Shaping a nanobody to fit a Gordonia SCP domain

An exposed strand edge poses a double chemical problem: a binder has to meet its backbone hydrogen-bonding groups while fitting the side chains around it. On this target, an SCP domain-containing protein from Gordonia, those surroundings include a tryptophan, helical leucines, histidines and an acidic loop.

The target sequence is: MEDELIALANAARGEGGLAGVWVHPGLVRFARAHAERLAGELNLYHQDLTPVLNETDLNWAAENIACGQPDAATAHLAWWNSPGHHANIMNPEFDQIGVGVAQGRNGTWFYVQLFGRRETLA

The starting nanobody is: EVQLVESGGGLVQPGGSLRLSCAASGFLVIDNYNSWVRQAPGKGLEWIGRIDDGAGLRYNPSLKSLVTISRDNSKNTLYLQMNSLRAEDTATYYCARGLDYGDEFDYWGQGTTVTVSS

Here is the predicted structure of the unmutated complex.
Amino acid sequence: MEDELIALANAARGEGGLAGVWVHPGLVRFARAHAERLAGELNLYHQDLTPVLNETDLNWAAENIACGQPDAATAHLAWWNSPGHHANIMNPEFDQIGVGVAQGRNGTWFYVQLFGRRETLA
Amino acid sequence: EVQLVESGGGLVQPGGSLRLSCAASGFLVIDNYNSWVRQAPGKGLEWIGRIDDGAGLRYNPSLKSLVTISRDNSKNTLYLQMNSLRAEDTATYYCARGLDYGDEFDYWGQGTTVTVSS
Repeated sequence: MEDELIALANAARGEGGLAGVWVHPGLVRFARAHAERLAGELNLYHQDLTPVLNETDLNWAAENIACGQPDAATAHLAWWNSPGHHANIMNPEFDQIGVGVAQGRNGTWFYVQLFGRRETLA
Repeated sequence: EVQLVESGGGLVQPGGSLRLSCAASGFLVIDNYNSWVRQAPGKGLEWIGRIDDGAGLRYNPSLKSLVTISRDNSKNTLYLQMNSLRAEDTATYYCARGLDYGDEFDYWGQGTTVTVSS
């Protein structure tokens, strides 16, 4: 599921004329950890991005989350059809991605997609 | 009516820390683009960072190591935590509501003054 969501994001960006996003190990770690947290709590909320930025070389991060979709394609479509989530996927300034997926005790899937950018000093 | 009210400014010694608050009314901070901006005496505006709807977070790269932006949605309040303060961080600090990702702001607070001096 995680690799499929990355591929779907890059396919959408390619169709829109954007450069692809590269997998960032730190974003993967935070995305997986938060997906497991959401699945353990059976609750959907954004994580605090301060630790994400403090523990990486990134100065910009954003998060898409979802739960309840049965597969990666359905989760991606839900984000694509939501203006705020869509804007994260199609932000031309983002060049990094990390995805985490976890399943709750009740079988519900939780999806976390992080985007990032390292901006240089002016 | 939309209002932003900064507080928490004052005198702090070099190397010290300070937390500024921005109480918002007339809109929800969670649904908007909200920035911190500062202006040193006799200088132009310097953008510090922004917290977005949907949990986006962006910092001016030159200030990333100095500052942390957060919000408390239950209090409809934004925060700016500043650490390891230097004399050049002396400024009036504003919070502002943005229209989008860009530099356009439709509402500003009155500002709170921070002085870093021994």

All structures and binding outcomes here are computational estimates, and none has been measured. Residues are numbered sequentially along each chain, without an antibody numbering scheme.

At the start, binder Leu57 and Tyr59, in the CDR2 loop, pair their backbones with target Ala61 and Asn59. Each candidate carries one or more swaps made in the template, meaning the best design so far, and is compared with it.

1. The first candidate is Arg50Met/Leu57Tyr. Binder Arg50 grazes target Trp60, while the Leu57 side chain rests against target Leu49 and Leu53. Introduced into the binder, the pair gives a predicted affinity that is severely compromised. No reliable binding arrangement emerges. Tyrosine may be too bulky for the leucine patch, but neither swap is tested alone.

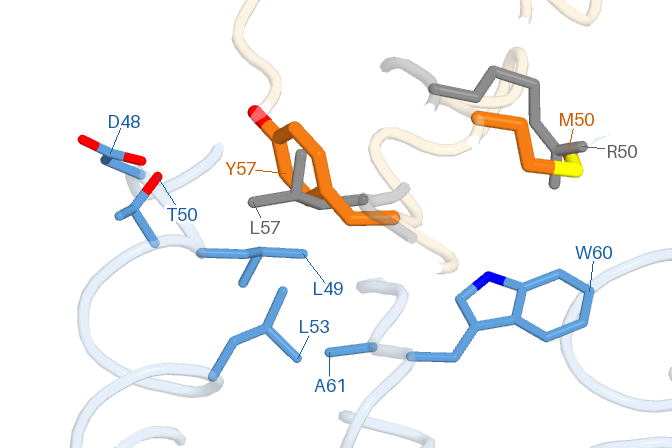
Leu57Tyr/Arg50Met near target Leu49, Leu53 and Trp60, with old side chains gray, new ones orange and target residues blue. In every panel, a dashed line is a polar contact in that particular model; a bond that most other predictions lack is treated as absent in the text.

2. Ala55Gly removes a methyl group from CDR2, where the alanine brushes target His46, Leu49 and Ala61 through Glu63. Once it is made, the modelled interaction is strengthened, and this candidate becomes the template. Gly55 keeps only a faint contact with target Leu49, so the gain may come from relieved crowding or a backbone shape that glycine adopts more easily.

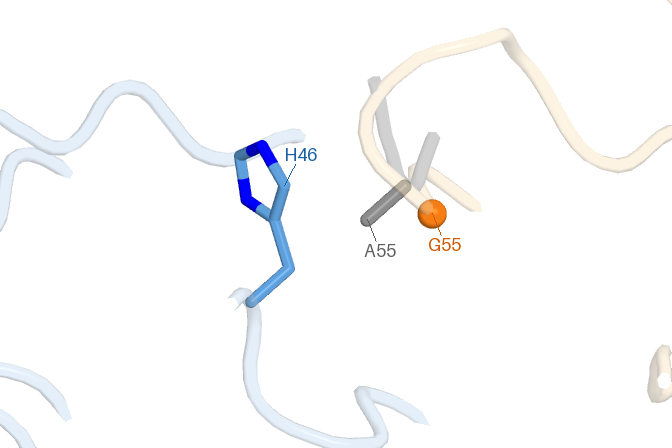
Ala55Gly beside target His46.

3. Tyr33Trp/Asp52Glu/Gly54Leu/Leu99Ile spans all three binding loops. Binder Asp52 skims target Ala62, and the Gly54 backbone hydrogen-bonds to target His46; Tyr33 and Leu99 have no lasting contacts. The variant is predicted to bind more avidly than the template, and all four swaps carry forward. Glu52 now hydrogen-bonds to target Trp60, while Leu54 keeps the backbone bond and lies against target Gly84 and His85. Longer reach and added buried surface plausibly help, since Trp33 and Ile99 remain unengaged.

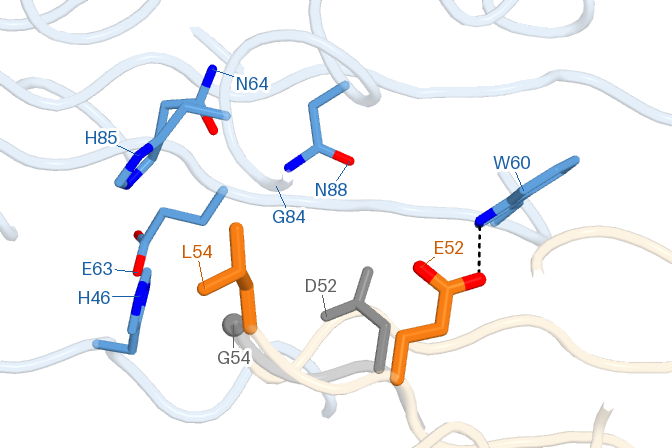
Gly54Leu/Asp52Glu with target His46, Trp60, Gly84 and His85.

4. Glu52Asp/Leu54Gly restores two original CDR2 residues, replacing the side chains that meet target Trp60, Gly84 and His85. When it is modelled, the complex is greatly destabilized. The Trp60 hydrogen bond and the helix packing disappear, although the backbone bond to target His46 survives. At least one of these two side chains evidently matters.

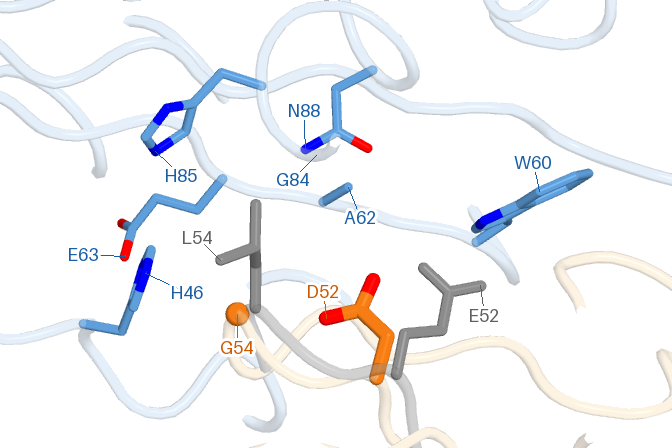
Leu54Gly/Glu52Asp with target Trp60, Ala62, Gly84 and His85.

5. Next comes Arg50Lys/Gly56Leu/Leu57Val/Tyr101Asn. Binder Arg50 grazes target Trp60, Gly56 lies lightly against target Leu49, Ala61 and Ala62, Leu57 covers the leucine patch, and Tyr101 in CDR3 rests on target Ala87. Together the swaps sharply reduce predicted affinity, leaving no dependable model of the complex. A leucine at 56 could obstruct strand pairing, though any of the four may contribute.

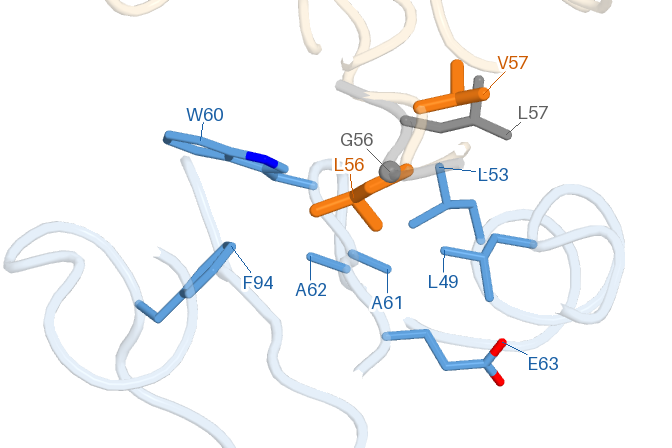
Leu57Val/Gly56Leu laid onto the template's pose, near target Leu49, Leu53, Ala61 and Ala62.

6. Gly55Arg/Leu57Lys/Tyr59Phe/Tyr101Glu alters three residues facing target Leu49 or Leu53, plus the tyrosine on target Ala87. With these in place, the computed interaction is badly undermined. Lys57 trades its leucine packing for a salt bridge to target Asp48 and a hydrogen bond to target Thr50. Arg55 leans on target His46, which loses its bond to binder Leu54. Phe59 keeps the tyrosine's contacts, while Glu101 scarcely reaches Ala87. The new polar contacts probably cannot repay what is lost.

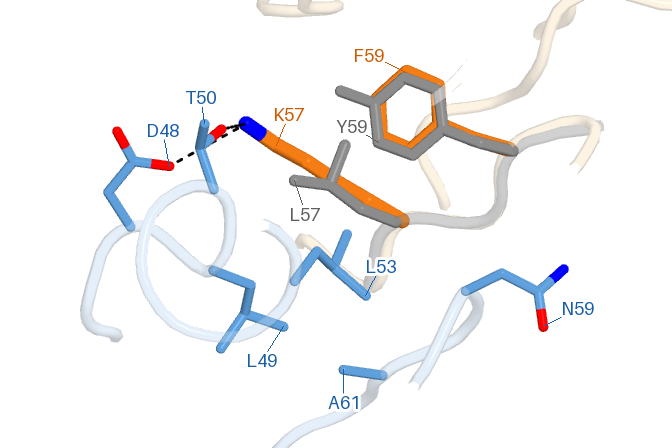
Leu57Lys/Tyr59Phe with target Asp48, Leu49, Thr50 and Leu53.

7. Glu52Asp/Leu54Gly/Asp100Leu/Tyr101Gly changes the binder's partners for target Trp60, Gly84, His85 and Ala87, along with the unengaged Asp100. This variant is expected to bind far less avidly than the template. Of the four positions, only 54 keeps a contact, its backbone bond to target His46. Leu100 finds no partner, so it apparently offers nothing to offset the losses.

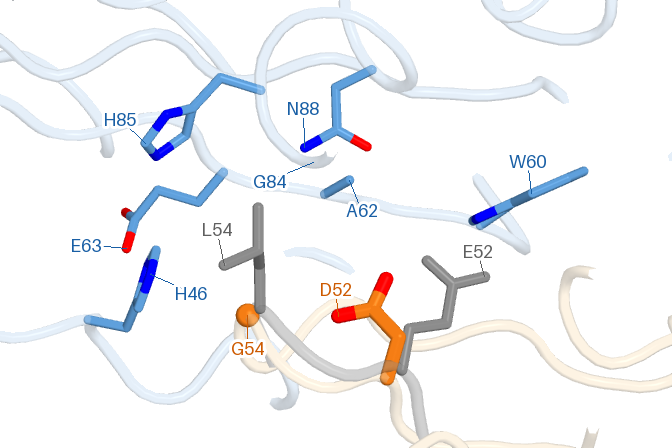
Leu54Gly/Glu52Asp near target His46, Trp60 and His85.

8. Glu52Asp/Leu54Gly/Tyr101Gly/Gly102Thr changes the same three contacting residues, now with binder Gly102, which has no stable contact. In the model, the complex is strongly destabilized. Thr102 stays unengaged, and the contacts with target Trp60 and the Gly84 helix vanish from the swapped positions. The CDR2 pair shared with candidate 4 could account for the result.

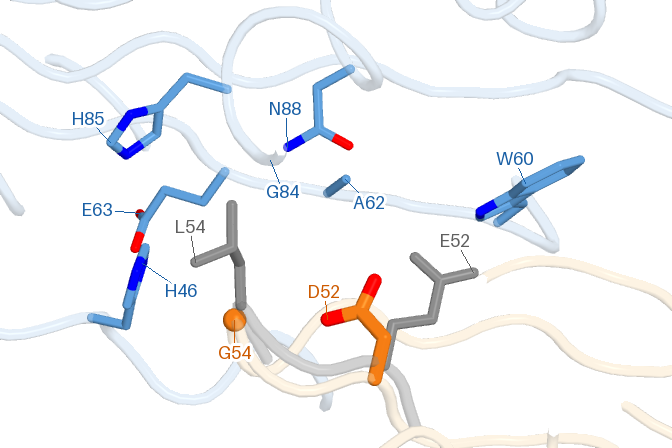
Leu54Gly/Glu52Asp near target Trp60, Gly84 and Asn88.

9. Tyr101Met replaces the CDR3 ring resting on target Ala87 with a flexible, nonpolar chain. Introduced alone, it gives a predicted affinity that is roughly conserved, and the template stays. Met101 just reaches target Asn91, and binder Pro61 gains packing against target Thr120. The Ala87 contact seems dispensable in this setting.

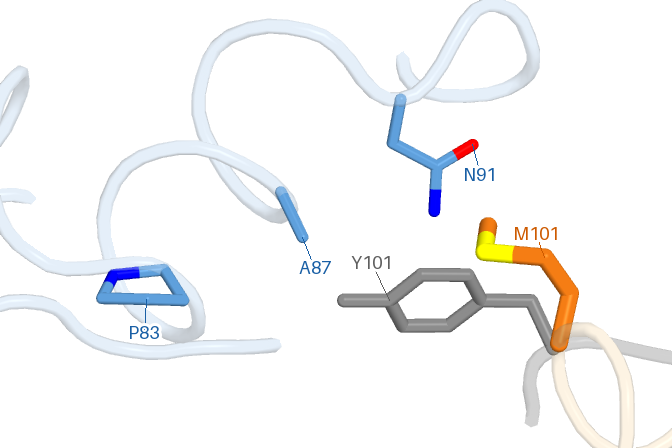
Tyr101Met with target Pro83, Ala87 and Asn91.

10. Glu52Phe/Gly55Val/Leu57Trp/Arg58Gln lies wholly in CDR2. Binder Glu52 bonds to target Trp60, Gly55 and Leu57 face the leucine patch, and Arg58 lies against Trp60 while forming a salt bridge with target Glu119. Once the swaps are made, the predicted interaction is deeply undermined, with no trustworthy placement of the binder. Added bulk and lost polar partners are both plausible causes.

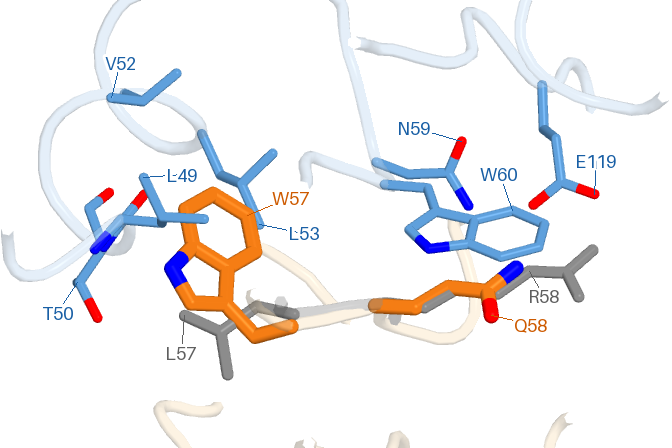
Leu57Trp/Arg58Gln laid onto the template's pose, near target Leu49, Leu53, Trp60 and Glu119.

11. Val29Leu/Glu52Asp/Tyr101Gly/Glu104Arg alters the glutamate bonded to target Trp60, the tyrosine on target Ala87, and two binder residues without lasting contacts. The variant is predicted to bind about as well as the template, which is retained. None of the new residues engages the target, but binder Leu54 gains packing on target His46, as does Pro61 on target Thr120. Candidates 7 and 8 also carry Asp52 and Gly101 but lack Leu54, which suggests that the leucine is the more important side chain.

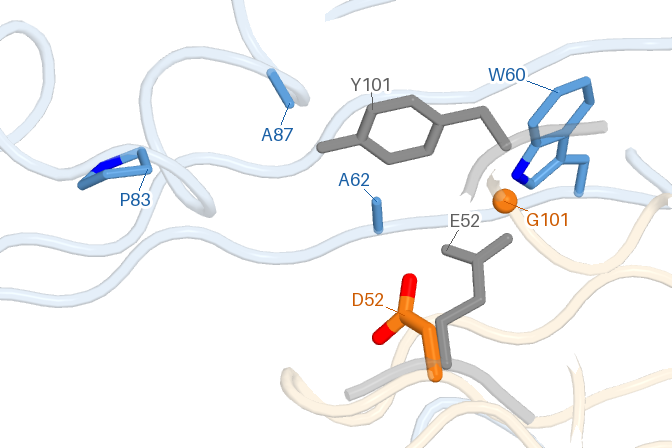
Glu52Asp/Tyr101Gly with target Trp60, Ala62, Pro83 and Ala87.

12. Arg50Gln/Gly98Asn replaces the arginine grazing target Trp60 and a CDR3 glycine with no stable contact. When it is modelled, the complex is stabilized, making this the new template. Gln50 still only grazes Trp60, and Asn98 remains unengaged. Elsewhere, however, binder Trp33 settles against target Trp60, and Tyr101 packs against target Gly84 and hydrogen-bonds to its backbone. The benefit looks indirect, with one or both swaps perhaps letting these rings reposition.

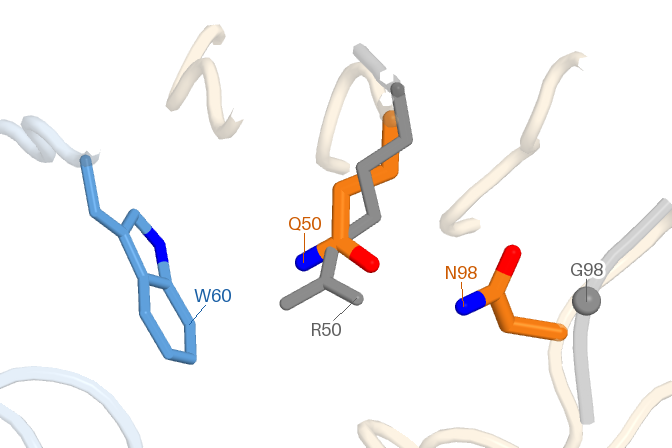
Arg50Gln/Gly98Asn with target Trp60.

13. Gly56Ile/Arg58Val puts branched side chains on either side of binder Leu57. Gly56 sits close to target Leu49, Ala61 and Ala62, and Arg58 lies along target Trp60. The pair gives a computed affinity that is heavily compromised, and no convincing complex forms. Isoleucine may crowd the strand, while valine may be too short to cover the tryptophan.

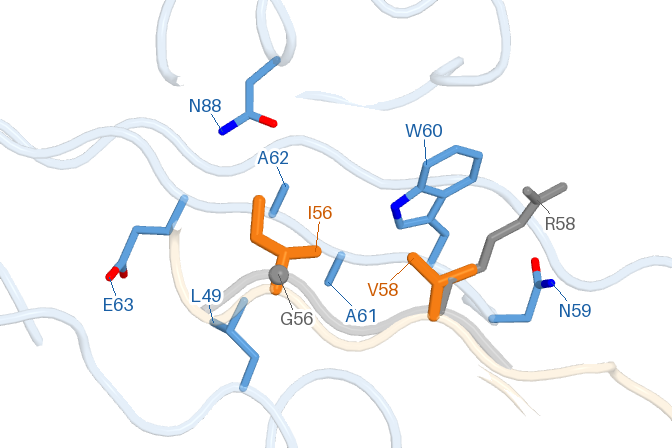
Arg58Val/Gly56Ile laid onto the template's pose, near target Leu49, Trp60, Ala61 and Ala62.

14. Gly55Glu/Gly56Ala/Leu57Thr/Arg58Leu rewrites the binder stretch that runs past target Leu49, Leu53 and Trp60 through Ala62. With these swaps, the modelled interaction is greatly weakened. The binder's position is too uncertain to read contacts from. Losing both glycines and the nonpolar Leu57 probably disturbs both loop shape and packing.

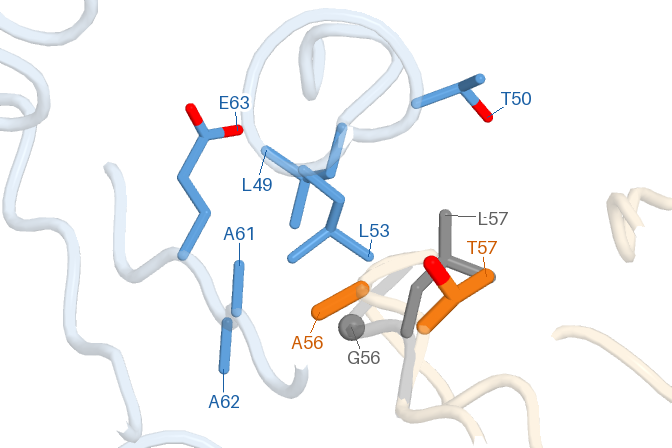
Leu57Thr/Gly56Ala laid onto the template's pose, near target Leu49, Leu53 and Ala62.

15. Gly56Ala adds just a methyl group where the binder skims target Leu49, Ala61 and Ala62. This variant is expected to bind less avidly than the template. Ala56 presses against target Ala62, but binder Trp33 loses target Trp60, and Tyr101 loses its hold on target Gly84. Even a small side chain here may act as a wedge, consistent with the results for candidates carrying leucine or isoleucine at 56.

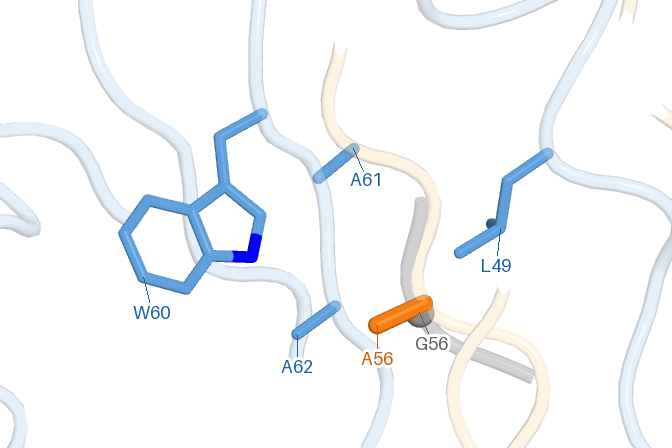
Gly56Ala with target Leu49, Trp60, Ala61 and Ala62.

16. Gln50Arg/Leu54Gly returns two binder positions to their starting residues. Gln50 lightly touches target Trp60, and Leu54 nestles against target His46, Gly84 and His85. When modelled, the complex is markedly destabilized. Gly54 keeps only its backbone bond, Arg50 grazes Trp60, and the ring contacts gained in candidate 12 disappear, although binder Lys64 gains packing on target Leu58. Both reversals probably contribute.

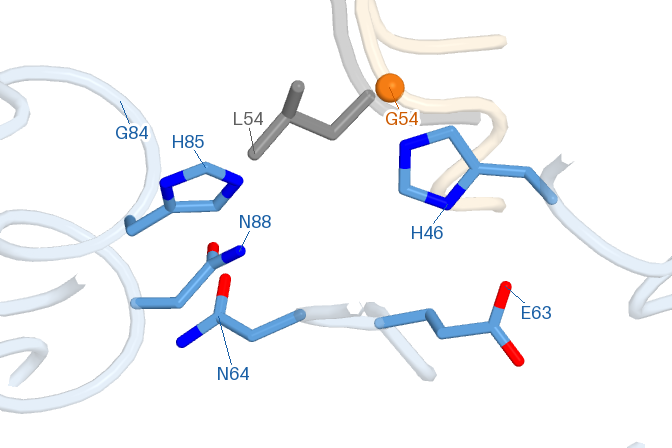
Leu54Gly with target His46, Gly84 and His85.

17. Glu52Ala/Leu57Ile/Arg58Lys/Tyr101Asn changes two binder partners of target Trp60, the residue on the leucine patch, and the ring on target Gly84 and Ala87. Introduced together, the swaps give a much lower predicted affinity. Ile57 and Lys58 keep their predecessors' contacts, whereas Ala52 and Asn101 disengage. Tyr101 may matter more now that it bonds to Gly84, though a subtly poorer fit at 57 or 58 is also possible.

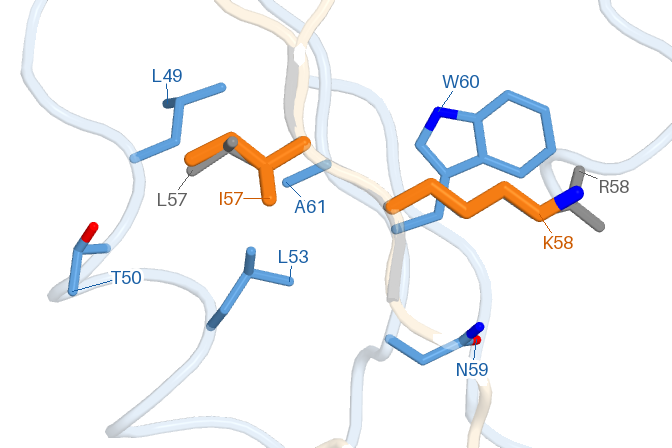
Leu57Ile/Arg58Lys with target Leu49, Leu53, Trp60 and Ala61.

The best design overall is candidate 12, which carries Tyr33Trp/Arg50Gln/Asp52Glu/Gly54Leu/Ala55Gly/Gly98Asn/Leu99Ile. Its interface is modelled with confidence, and it is predicted to bind far better than the starting nanobody.

Its sequence is: EVQLVESGGGLVQPGGSLRLSCAASGFLVIDNWNSWVRQAPGKGLEWIGQIEDLGGLRYNPSLKSLVTISRDNSKNTLYLQMNSLRAEDTATYYCARNIDYGDEFDYWGQGTTVTVSS

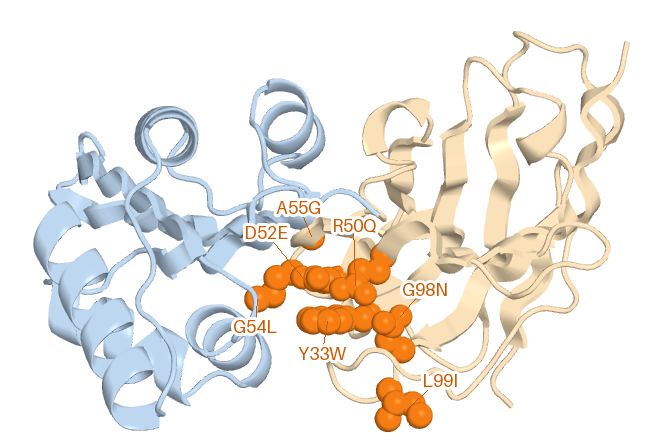
The final complex, with the target pale blue, the binder pale orange and side chains that differ from the start as orange spheres.

For this target, the predictions favor a CDR2 that pairs its backbone with target Asn59 and Ala61, with binder Leu57 and an aromatic residue at 59 covering the leucine patch. Framework Lys64, never varied, supports this region through hydrogen bonds to the backbone of target Leu53, Thr56 and Leu58 and, in the final model, a salt bridge with target Glu119. Single swaps support glycine over alanine at binder positions 55 and 56, and combined swaps consistently point to a nonpolar leucine at 54, against target His46, Gly84 and His85.

The favored model also surrounds target Trp60 with binder Trp33, Arg58 and Glu52, although the glutamate's hydrogen bond appears negotiable. Binder Gln50 and Asn98 are favored as a pair, apparently helping Trp33 engage and Tyr101 reach target Gly84. The predictions argue against adding a side chain at 56 or removing the one at 54 and, less directly, against charge or large rings at 57. A new contact deserves caution whenever it displaces existing ones.